The target is a bacterial LysR substrate-binding domain-containing protein, and the sequence here may be just one domain of it. The site is a helical surface where L82, I87, V94 and L98 offer hydrophobic patches among polar and charged residues such as R85, N88, D91 and Q101.

Target sequence: MIKAEFGMIDEIDPKKDYSAYEPQNYHCIAIDDDLYLNAWWPKLLLMQTYFHSLDHPSQALARHGVTLIPPRSLPAFQEIVLSDRRINQDDQLVDLALKIQAAIDNQKFMIHYGV

The binder is a nanobody of 118 residues, with binding loops CDR1, CDR2 and CDR3. Both chains are numbered sequentially, with no antibody numbering scheme.

Starting binder: QVQLVEYGGGSVQAGGYLRLSCVASGSISSFYRVGWYRQAPGKERELVASIRNDGSINYADSVKGRFTISRDNAKNTVYLQMNSLKPEDTAVYYCAALSVGGTIKRYWGQGTQVTVSS

In silico complex, binder last:
């Protein structure tokens, strides 16, 4: 089972390269990539993000490496998660929705680690 | 603020039954998802059963066919009927509600003990 990881950055550093693998620093949770993120891919392509650092604007989630998800894109991400009916049986999706909401409420970036 | 209170826990012998109630202080029909969880000593909390606002229902494999979740909107209550109880069902049972109106938040009850003796 391939897992993606999602965390929250307390204070984004506009000069930092976030490509180092340090998920414990961001309180990451794991989501099944091949069950959920792969299925969401057409909608994720519409989301504005950054790969590795704020110098690299991009879309969707990086297949390999790090994605930074700005607060302005988190409502779209939340809608994708809440639209998946499997949230009724899988607390991975509930936990993700709650983490996205915390980031929205506190205007924080989220960080995503791809495979 | 939403408050959830669980009722109906207790001790029964294996093969017995119990019905748990989760009473909400607000309208239960407004919750996106209400679930029953359980936590045995030394184990992680696990989802047992859940009901969505569209009426769809889910059960953990370990309780399928034995447990039934239902709701009564007039009483602001979600029930868990537990039949054919096993010692492995011994745990503290919690209800939790996920609200998505406005901000997204999960509310937990304080829990009720269920003990199944062999």
């Amino acid at each position: 089972m391939i897992k993606a990881e999602f965390g929250m950055i307390d204070e984004i550093d506009p000069k930092k390269d976030y490509s180092a693998y340090e998920p414990q620093n961001y309180h990451c949770i794991a989501i099944d990539d091949d069950l959920y993120l792969n299925a969401w891919w057409p909608k994720l392509l519409l989301m504005q993000t950054y790969f590795h650092s704020l110098d690299h604007p991009s879309q969707a989630l990086a297949r390999h490496g790090v994605t930074l998800i700005p607060p302005r894109s988190l409502p779209a991400f939340q809608e994708i998660v809440l639209s998946d009916r499997r949230i009724n049986q899988d607390d991975q999706l509930v936990d993700l929705a709650l983490k996205i909401q915390a980031a929205i409420d506190n205007q924080k970036f989220m960080i995503h680690y791809g495979v | 603020q939403v408050q959830l209170v669980e009722y109906g826990g207790g001790s029964v012998q294996a093969g017995g039954y119990l019905r748990l109630s989760c009473v909400a202080s607000g309208s239960i029909s407004s919750f996106y998802r209400v679930g029953w969880y359980r936590q045995a000593p030394g184990k992680e909390r696990e989802l047992v059963a859940s009901i969505r606002n569209d009426g769809s229902i889910n059960y953990a494999d370990s309780v399928k066919g034995r447990f039934t979740i239902s709701r009564d909107n007039a009483k602001n209550t979600v029930y868990l009927q537990m039949n054919s109880l096993k010692p492995e069902d011994t745990a503290v049972y919690y209800c939790a509600a996920l609200s998505v109106g406005g901000t997204i938040k999960r509310y937990w009850g304080q829990g009720t003990q269920v003990t199944v003796s062999s």

All structures and binding outcomes here are computed, and none is measured. Each mutant is built on and compared with the template, the best design so far, and every swap is in the binder.

## Mutant 1: N58Y/L98F

Problem: What do two aromatic swaps do, N58Y in CDR2 and L98F in CDR3?

Solution: Predicted binding is reduced. In the template, N58 rests against target Q89 and the binder's L98 against target V94. The mutant cannot be placed reliably, so its contacts are unknown and neither swap can be blamed alone. The template stays.

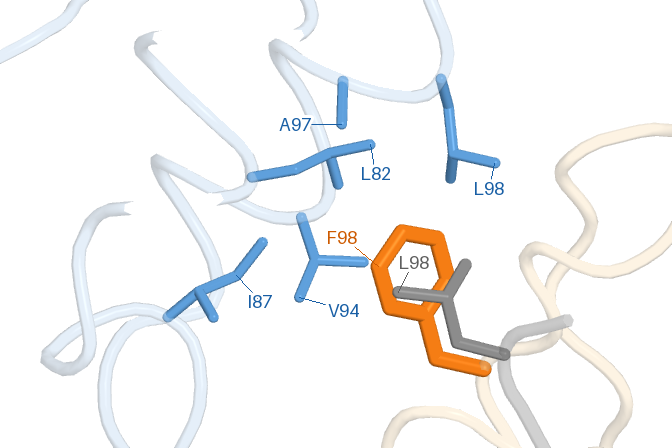
L98F near target L82, I87, V94 and L98, with the old side chain gray, the new one orange and target residues blue. Dashes in these pictures mark polar contacts in a single prediction; the text goes by what most predictions agree on, which may be fewer bonds.

## Mutant 2: I104V

Problem: What happens when I104V removes one carbon from a CDR3 side chain?

Solution: Predicted binding is greatly improved. Isoleucine lies against target Q78, L82 and Q101, whereas valine sits against A97 and Q101 and gains a backbone hydrogen bond to Q101. The smaller residue may let the loop seat better, outweighing a lost hydrogen bond from binder T103 to target D105. This mutant becomes the template.

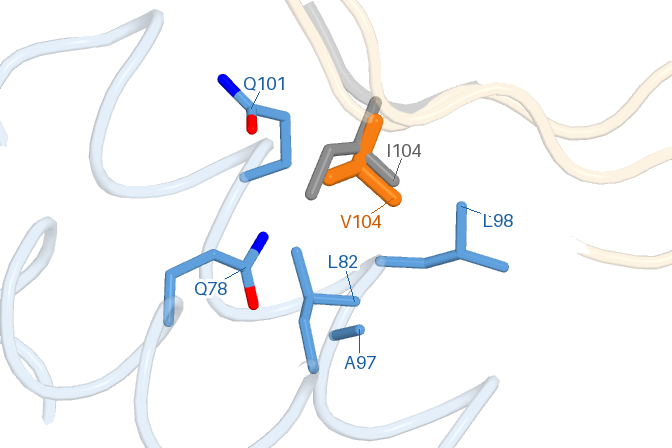
I104V beside target Q78, L82, A97 and Q101.

## Mutant 3: Y32R

Problem: How does CDR1 respond to Y32R, which trades a ring for a positive charge?

Solution: The swap is predicted to impair binding. Both residues hydrogen-bond to the backbone of target L82, but only tyrosine also nestles against L82 and I87. Losing that hydrophobic contact is the likely cost, and the template is kept.

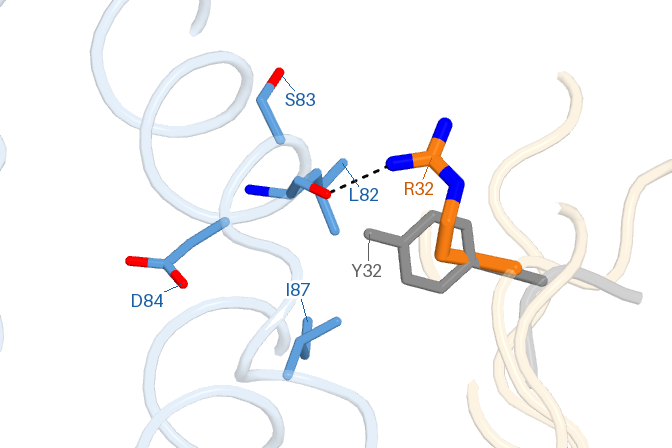
Y32R beside target L82 and I87.

## Mutant 4: S56F

Problem: What does S56F, a small-to-large swap in CDR2, do?

Solution: Predicted binding falls sharply. The backbone hydrogen bond to target N88 survives, and the ring adds no contact. The contacts do not explain a loss this large, though phenylalanine may suit these polar surroundings poorly. S56 stays.

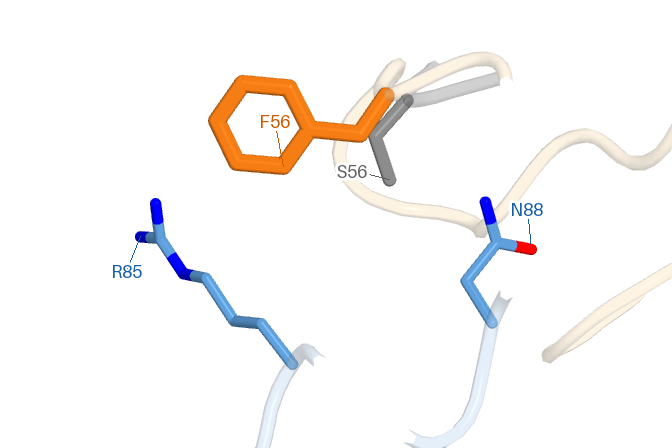
S56F beside target R85 and N88.

## Mutant 5: L98I

Problem: Does L98I, which only moves a branch in a CDR3 side chain, matter?

Solution: It is predicted to impair binding severely. Leucine touches target V94, while isoleucine touches target L98 instead, and the whole binder shifts. Binder R33 loses its hydrogen bonds to the target's I87 and N88 backbone, and binder Y32 leaves I87 for N88 and D91. Shape seems to matter here as well as hydrophobicity, and leucine is retained.

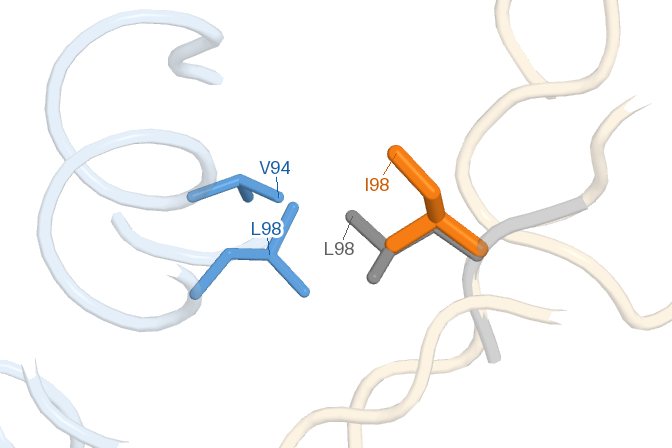
L98I beside target V94 and L98, with the old binder laid onto the new pose.

## Mutant 6: N58Y/K105R

Problem: What comes of pairing N58Y in CDR2 with K105R in CDR3?

Solution: Predicted binding is improved. Tyrosine lies against target Q89, as asparagine does. Lysine only grazes target L98, whereas arginine forms a salt bridge with target D105. Either swap could supply the gain, and both enter the template. Since N58Y is tolerated here, L98F becomes the likelier problem in mutant 1.

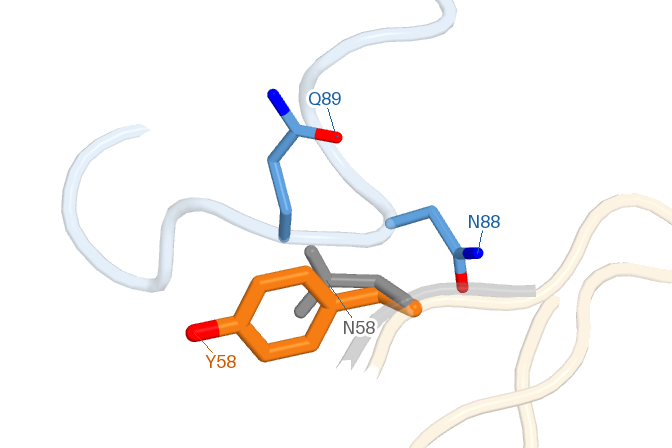
N58Y beside target N88 and Q89.

## Mutant 7: S50K

Problem: What follows when S50K puts a long, charged residue in CDR2?

Solution: Predicted binding is greatly reduced. Serine hydrogen-bonds to both the backbone and side chain of target N88, while the lysine mutant finds no dependable pose. Lysine is probably too long for this close polar fit, so serine stays.

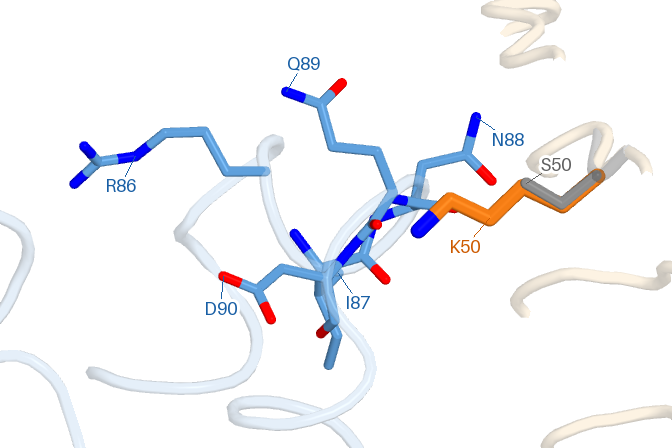
S50K near target I87, N88 and Q89, with the mutant laid onto the template's pose.

## Mutant 8: S50W

Problem: How does S50W, large but uncharged, compare with serine?

Solution: A large drop in binding is predicted. Tryptophan presses on target N88 and keeps the hydrogen bond to its backbone, but loses the one to its side chain. Binder Y32 also gives up target L82 and I87, despite new contacts forming elsewhere. Both swaps at position 50 suggest there is little room, and the template stands.

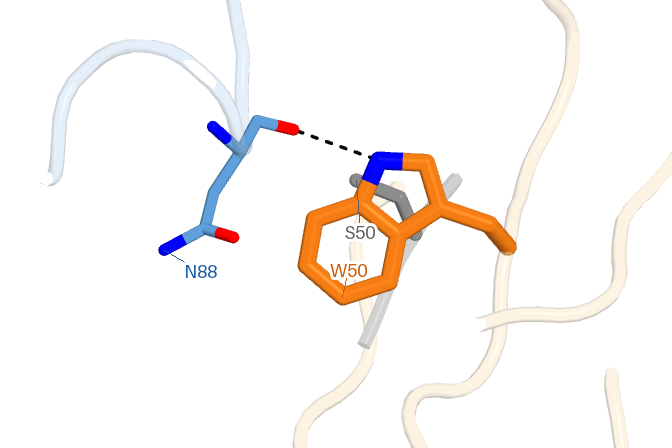
S50W beside target N88.

## Mutant 9: R33H

Problem: What is the effect of R33H in CDR1?

Solution: Predicted binding is reduced. Arginine hydrogen-bonds to the backbone of target I87 and N88, lies against N88 and V94, and forms a salt bridge with D91. Histidine, shorter and mostly neutral, keeps only the N88 contacts. Binder R106 picks up D91, but this apparently cannot replace so much, and R33 remains.

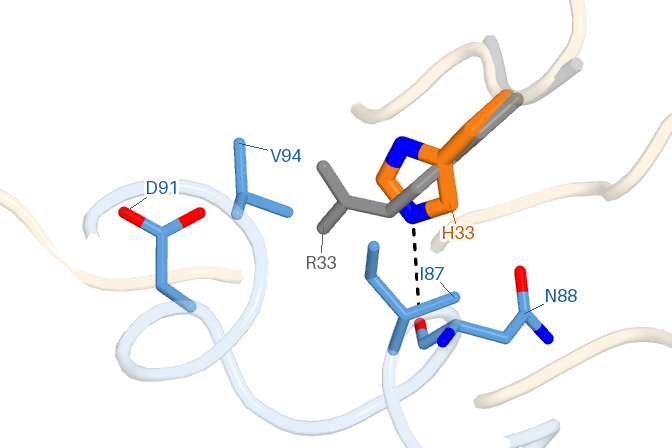
R33H beside target I87, N88, D91 and V94.

## Mutant 10: D54N/Y58F

Problem: What happens when D54N/Y58F removes a charge and a hydroxyl from CDR2?

Solution: The pair is predicted to impair binding. Phenylalanine still meets target Q89, but asparagine loses aspartate's salt bridge to target R85 and finds no lasting partner. The bridge from binder R105 to target D105 also goes. D54N looks the likelier cause, although it is not tested alone. Neither swap is kept.

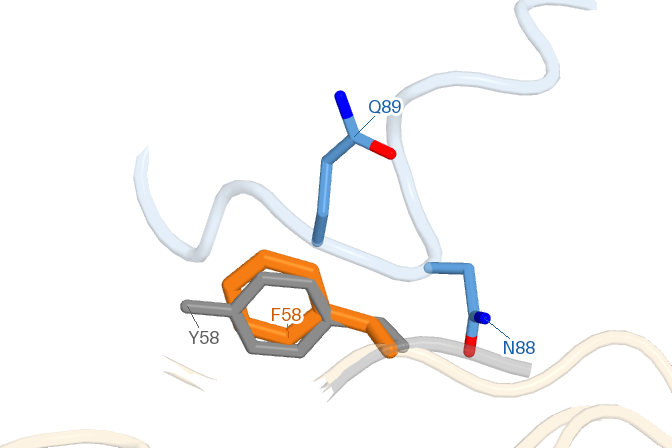
Y58F beside target N88 and Q89.

## Mutant 11: R52G

Problem: What does R52G do by removing a CDR2 side chain altogether?

Solution: Predicted binding is essentially unchanged. Arginine leans on target R85 and N88, while glycine hardly reaches N88, and binder S56 loses its backbone hydrogen bond to that residue. Removing a positive charge from beside R85 may offset the lost contacts. The template keeps R52.

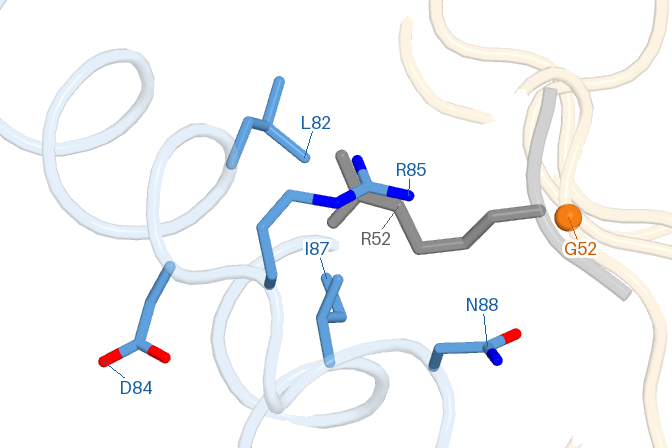
R52G beside target R85 and N88.

## Mutant 12: Y32R

Problem: How does Y32R fare now that the template carries N58Y/K105R?

Solution: Predicted binding is reduced, this time greatly. Arginine again keeps the hydrogen bond to the backbone of target L82 but loses the hydrophobic contact with L82 and I87. The hydrogen bond alone seems insufficient, and the swap is dropped.

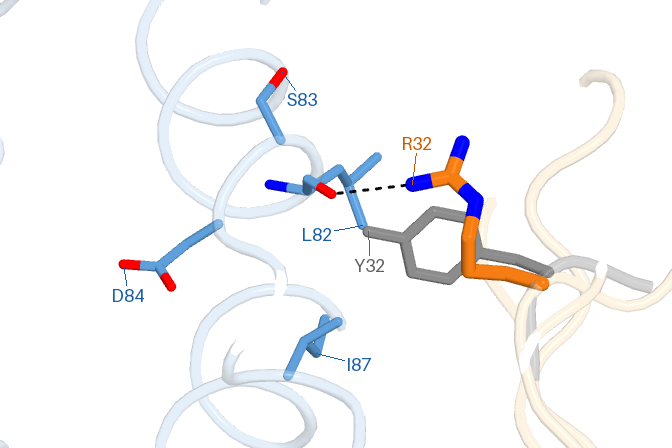
Y32R near target L82, S83, D84 and I87.

## Mutant 13: L98R

Problem: What results from placing a charge in CDR3 with L98R?

Solution: The swap is predicted to impair binding heavily. Leucine's contact with target V94 gives way to an uncertain pose. A charge probably suits this hydrophobic patch poorly, and since isoleucine also fares badly, leucine's particular shape appears important. The template is unchanged.

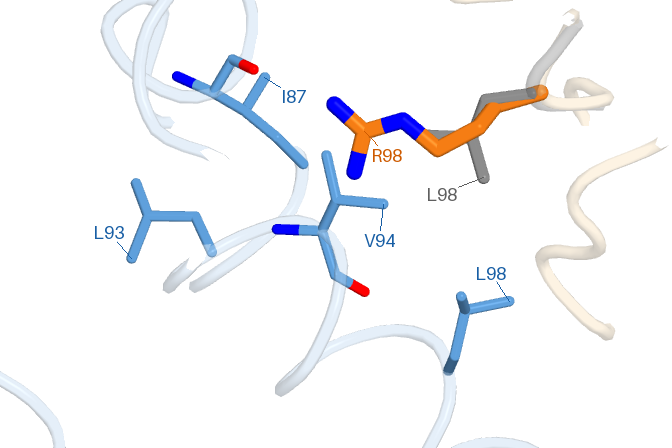
L98R near target I87, V94 and L98, with the mutant laid onto the template's pose.

## Mutant 14: D54W

Problem: What does the bulky CDR2 swap D54W do?

Solution: Predicted binding drops steeply. Tryptophan loses the salt bridge to target R85 and makes no stable contact in return, and binder R105 parts from target D105. Together with mutant 10, this suggests that the negative charge is useful here. D54 stays.

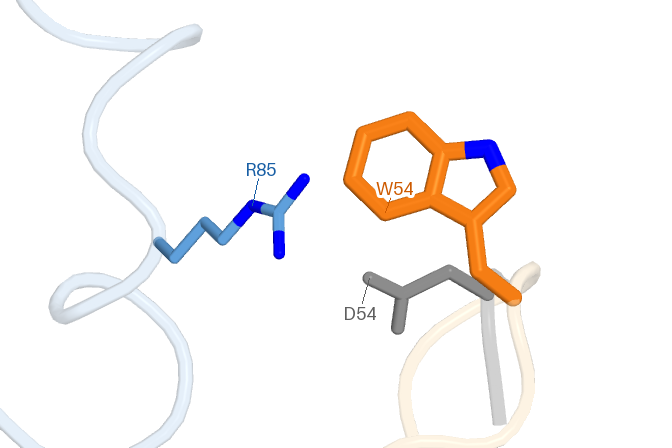
D54W beside target R85.

## Mutant 15: V104H

Problem: How does CDR3 take the polar ring introduced by V104H?

Solution: Predicted binding is much reduced. In the template, valine fits against target Q78, A97 and Q101, with a backbone hydrogen bond to Q101. The histidine mutant has no reliable placement. Valine now outperforms two larger residues, which points to a tight space, and it remains.

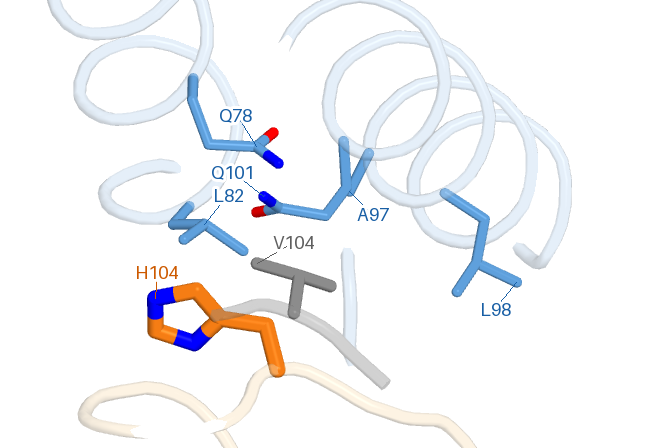
V104H near target Q78, A97 and Q101, with the mutant laid onto the template's pose.

## Mutant 16: R52L

Problem: What happens with R52L, a neutral, branched residue in CDR2?

Solution: The swap is predicted to improve binding. Leucine keeps arginine's contacts with target R85 and N88, and binder S56 gains a hydrogen bond to R85, though the bridge from binder R105 to target D105 is lost. Like glycine, leucine removes a charge that may repel R85, but it also preserves the packing, which plausibly explains the gain. This is the new template.

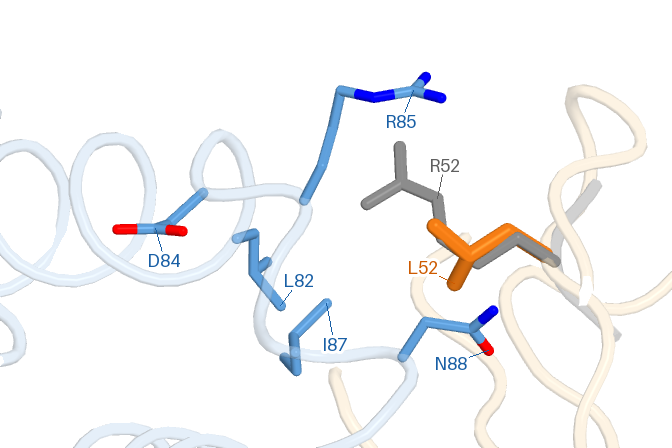
R52L beside target R85 and N88.

## Mutant 17: I51F/L52D

Problem: What do the adjacent CDR2 swaps I51F/L52D do?

Solution: Predicted binding is reduced. Aspartate trades leucine's packing for a salt bridge with target R85, and phenylalanine loses isoleucine's faint contact with target N88. The binder shifts, with Y32 leaving target L82 and I87 for E79 and S83, and R33 losing its hydrogen bond to the target's I87 backbone. Either swap could drive the move, and neither is carried forward.

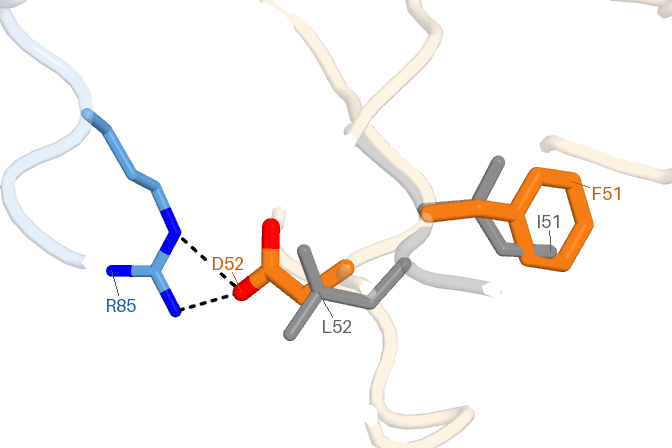
I51F/L52D near target R85, with the old binder laid onto the new pose.

## Mutant 18: Y32L

Problem: What is the effect of Y32L, an aliphatic swap in CDR1?

Solution: Predicted binding is improved. Leucine gives up tyrosine's hydrogen bond to the backbone of target L82 but still sits against L82 and I87. Arginine makes the opposite trade and fares worse, so hydrophobic contact appears to be what counts. The swap joins the template.

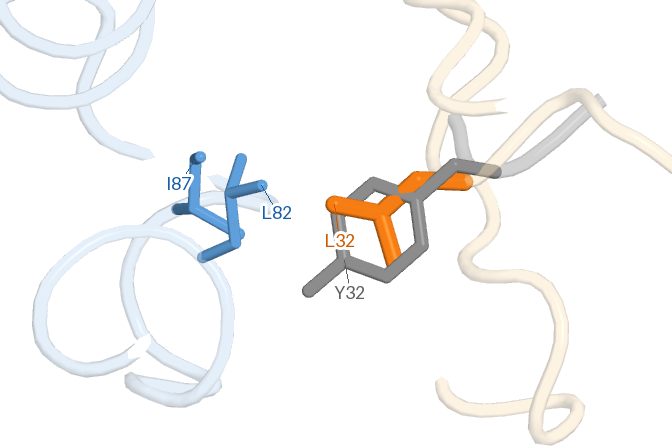
Y32L beside target L82 and I87.

## What this target wants

The best design carries Y32L/R52L/N58Y/I104V/K105R. Its modelled interface is confident, and its predicted binding is greatly improved over the start.

Final binder: QVQLVEYGGGSVQAGGYLRLSCVASGSISSFLRVGWYRQAPGKERELVASILNDGSIYYADSVKGRFTISRDNAKNTVYLQMNSLKPEDTAVYYCAALSVGGTVRRYWGQGTQVTVSS

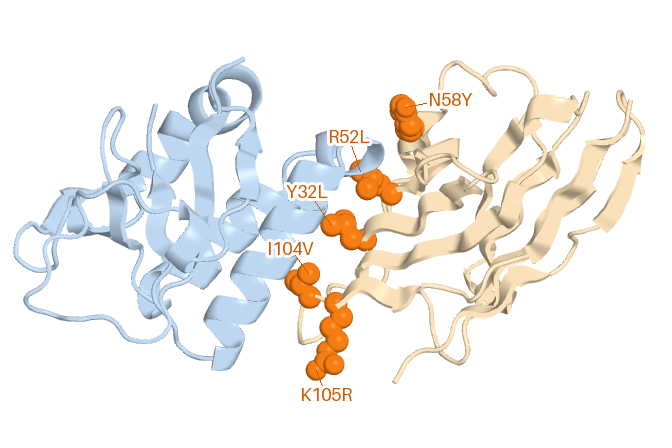
The final complex, with the target pale blue, the binder pale orange and side chains that differ from the start as orange spheres.

The predictions favor closely fitting aliphatic side chains at four binder positions: leucine at 32 against target L82 and I87, leucine at 52 against R85 and N88, leucine at 98 against V94 and L98, and valine at 104 against Q78, A97 and Q101.

They also favor keeping the polar network. Binder R33 pairs with target D91 and the I87 and N88 backbone, binder D54 pairs with target R85, and the small binder serines at 50 and 56 hydrogen-bond to target N88. Binder Y58 and R105 help as a pair, though the latter's salt bridge is absent from the final model. Binder Y37, L47, V100, T103 and R106 also contact the target but are untested.

The predictions argue against bulk at binder positions 50, 56 and 104, arginine at 32, reshaping or charging 98, and removing the charges at 33 and 54.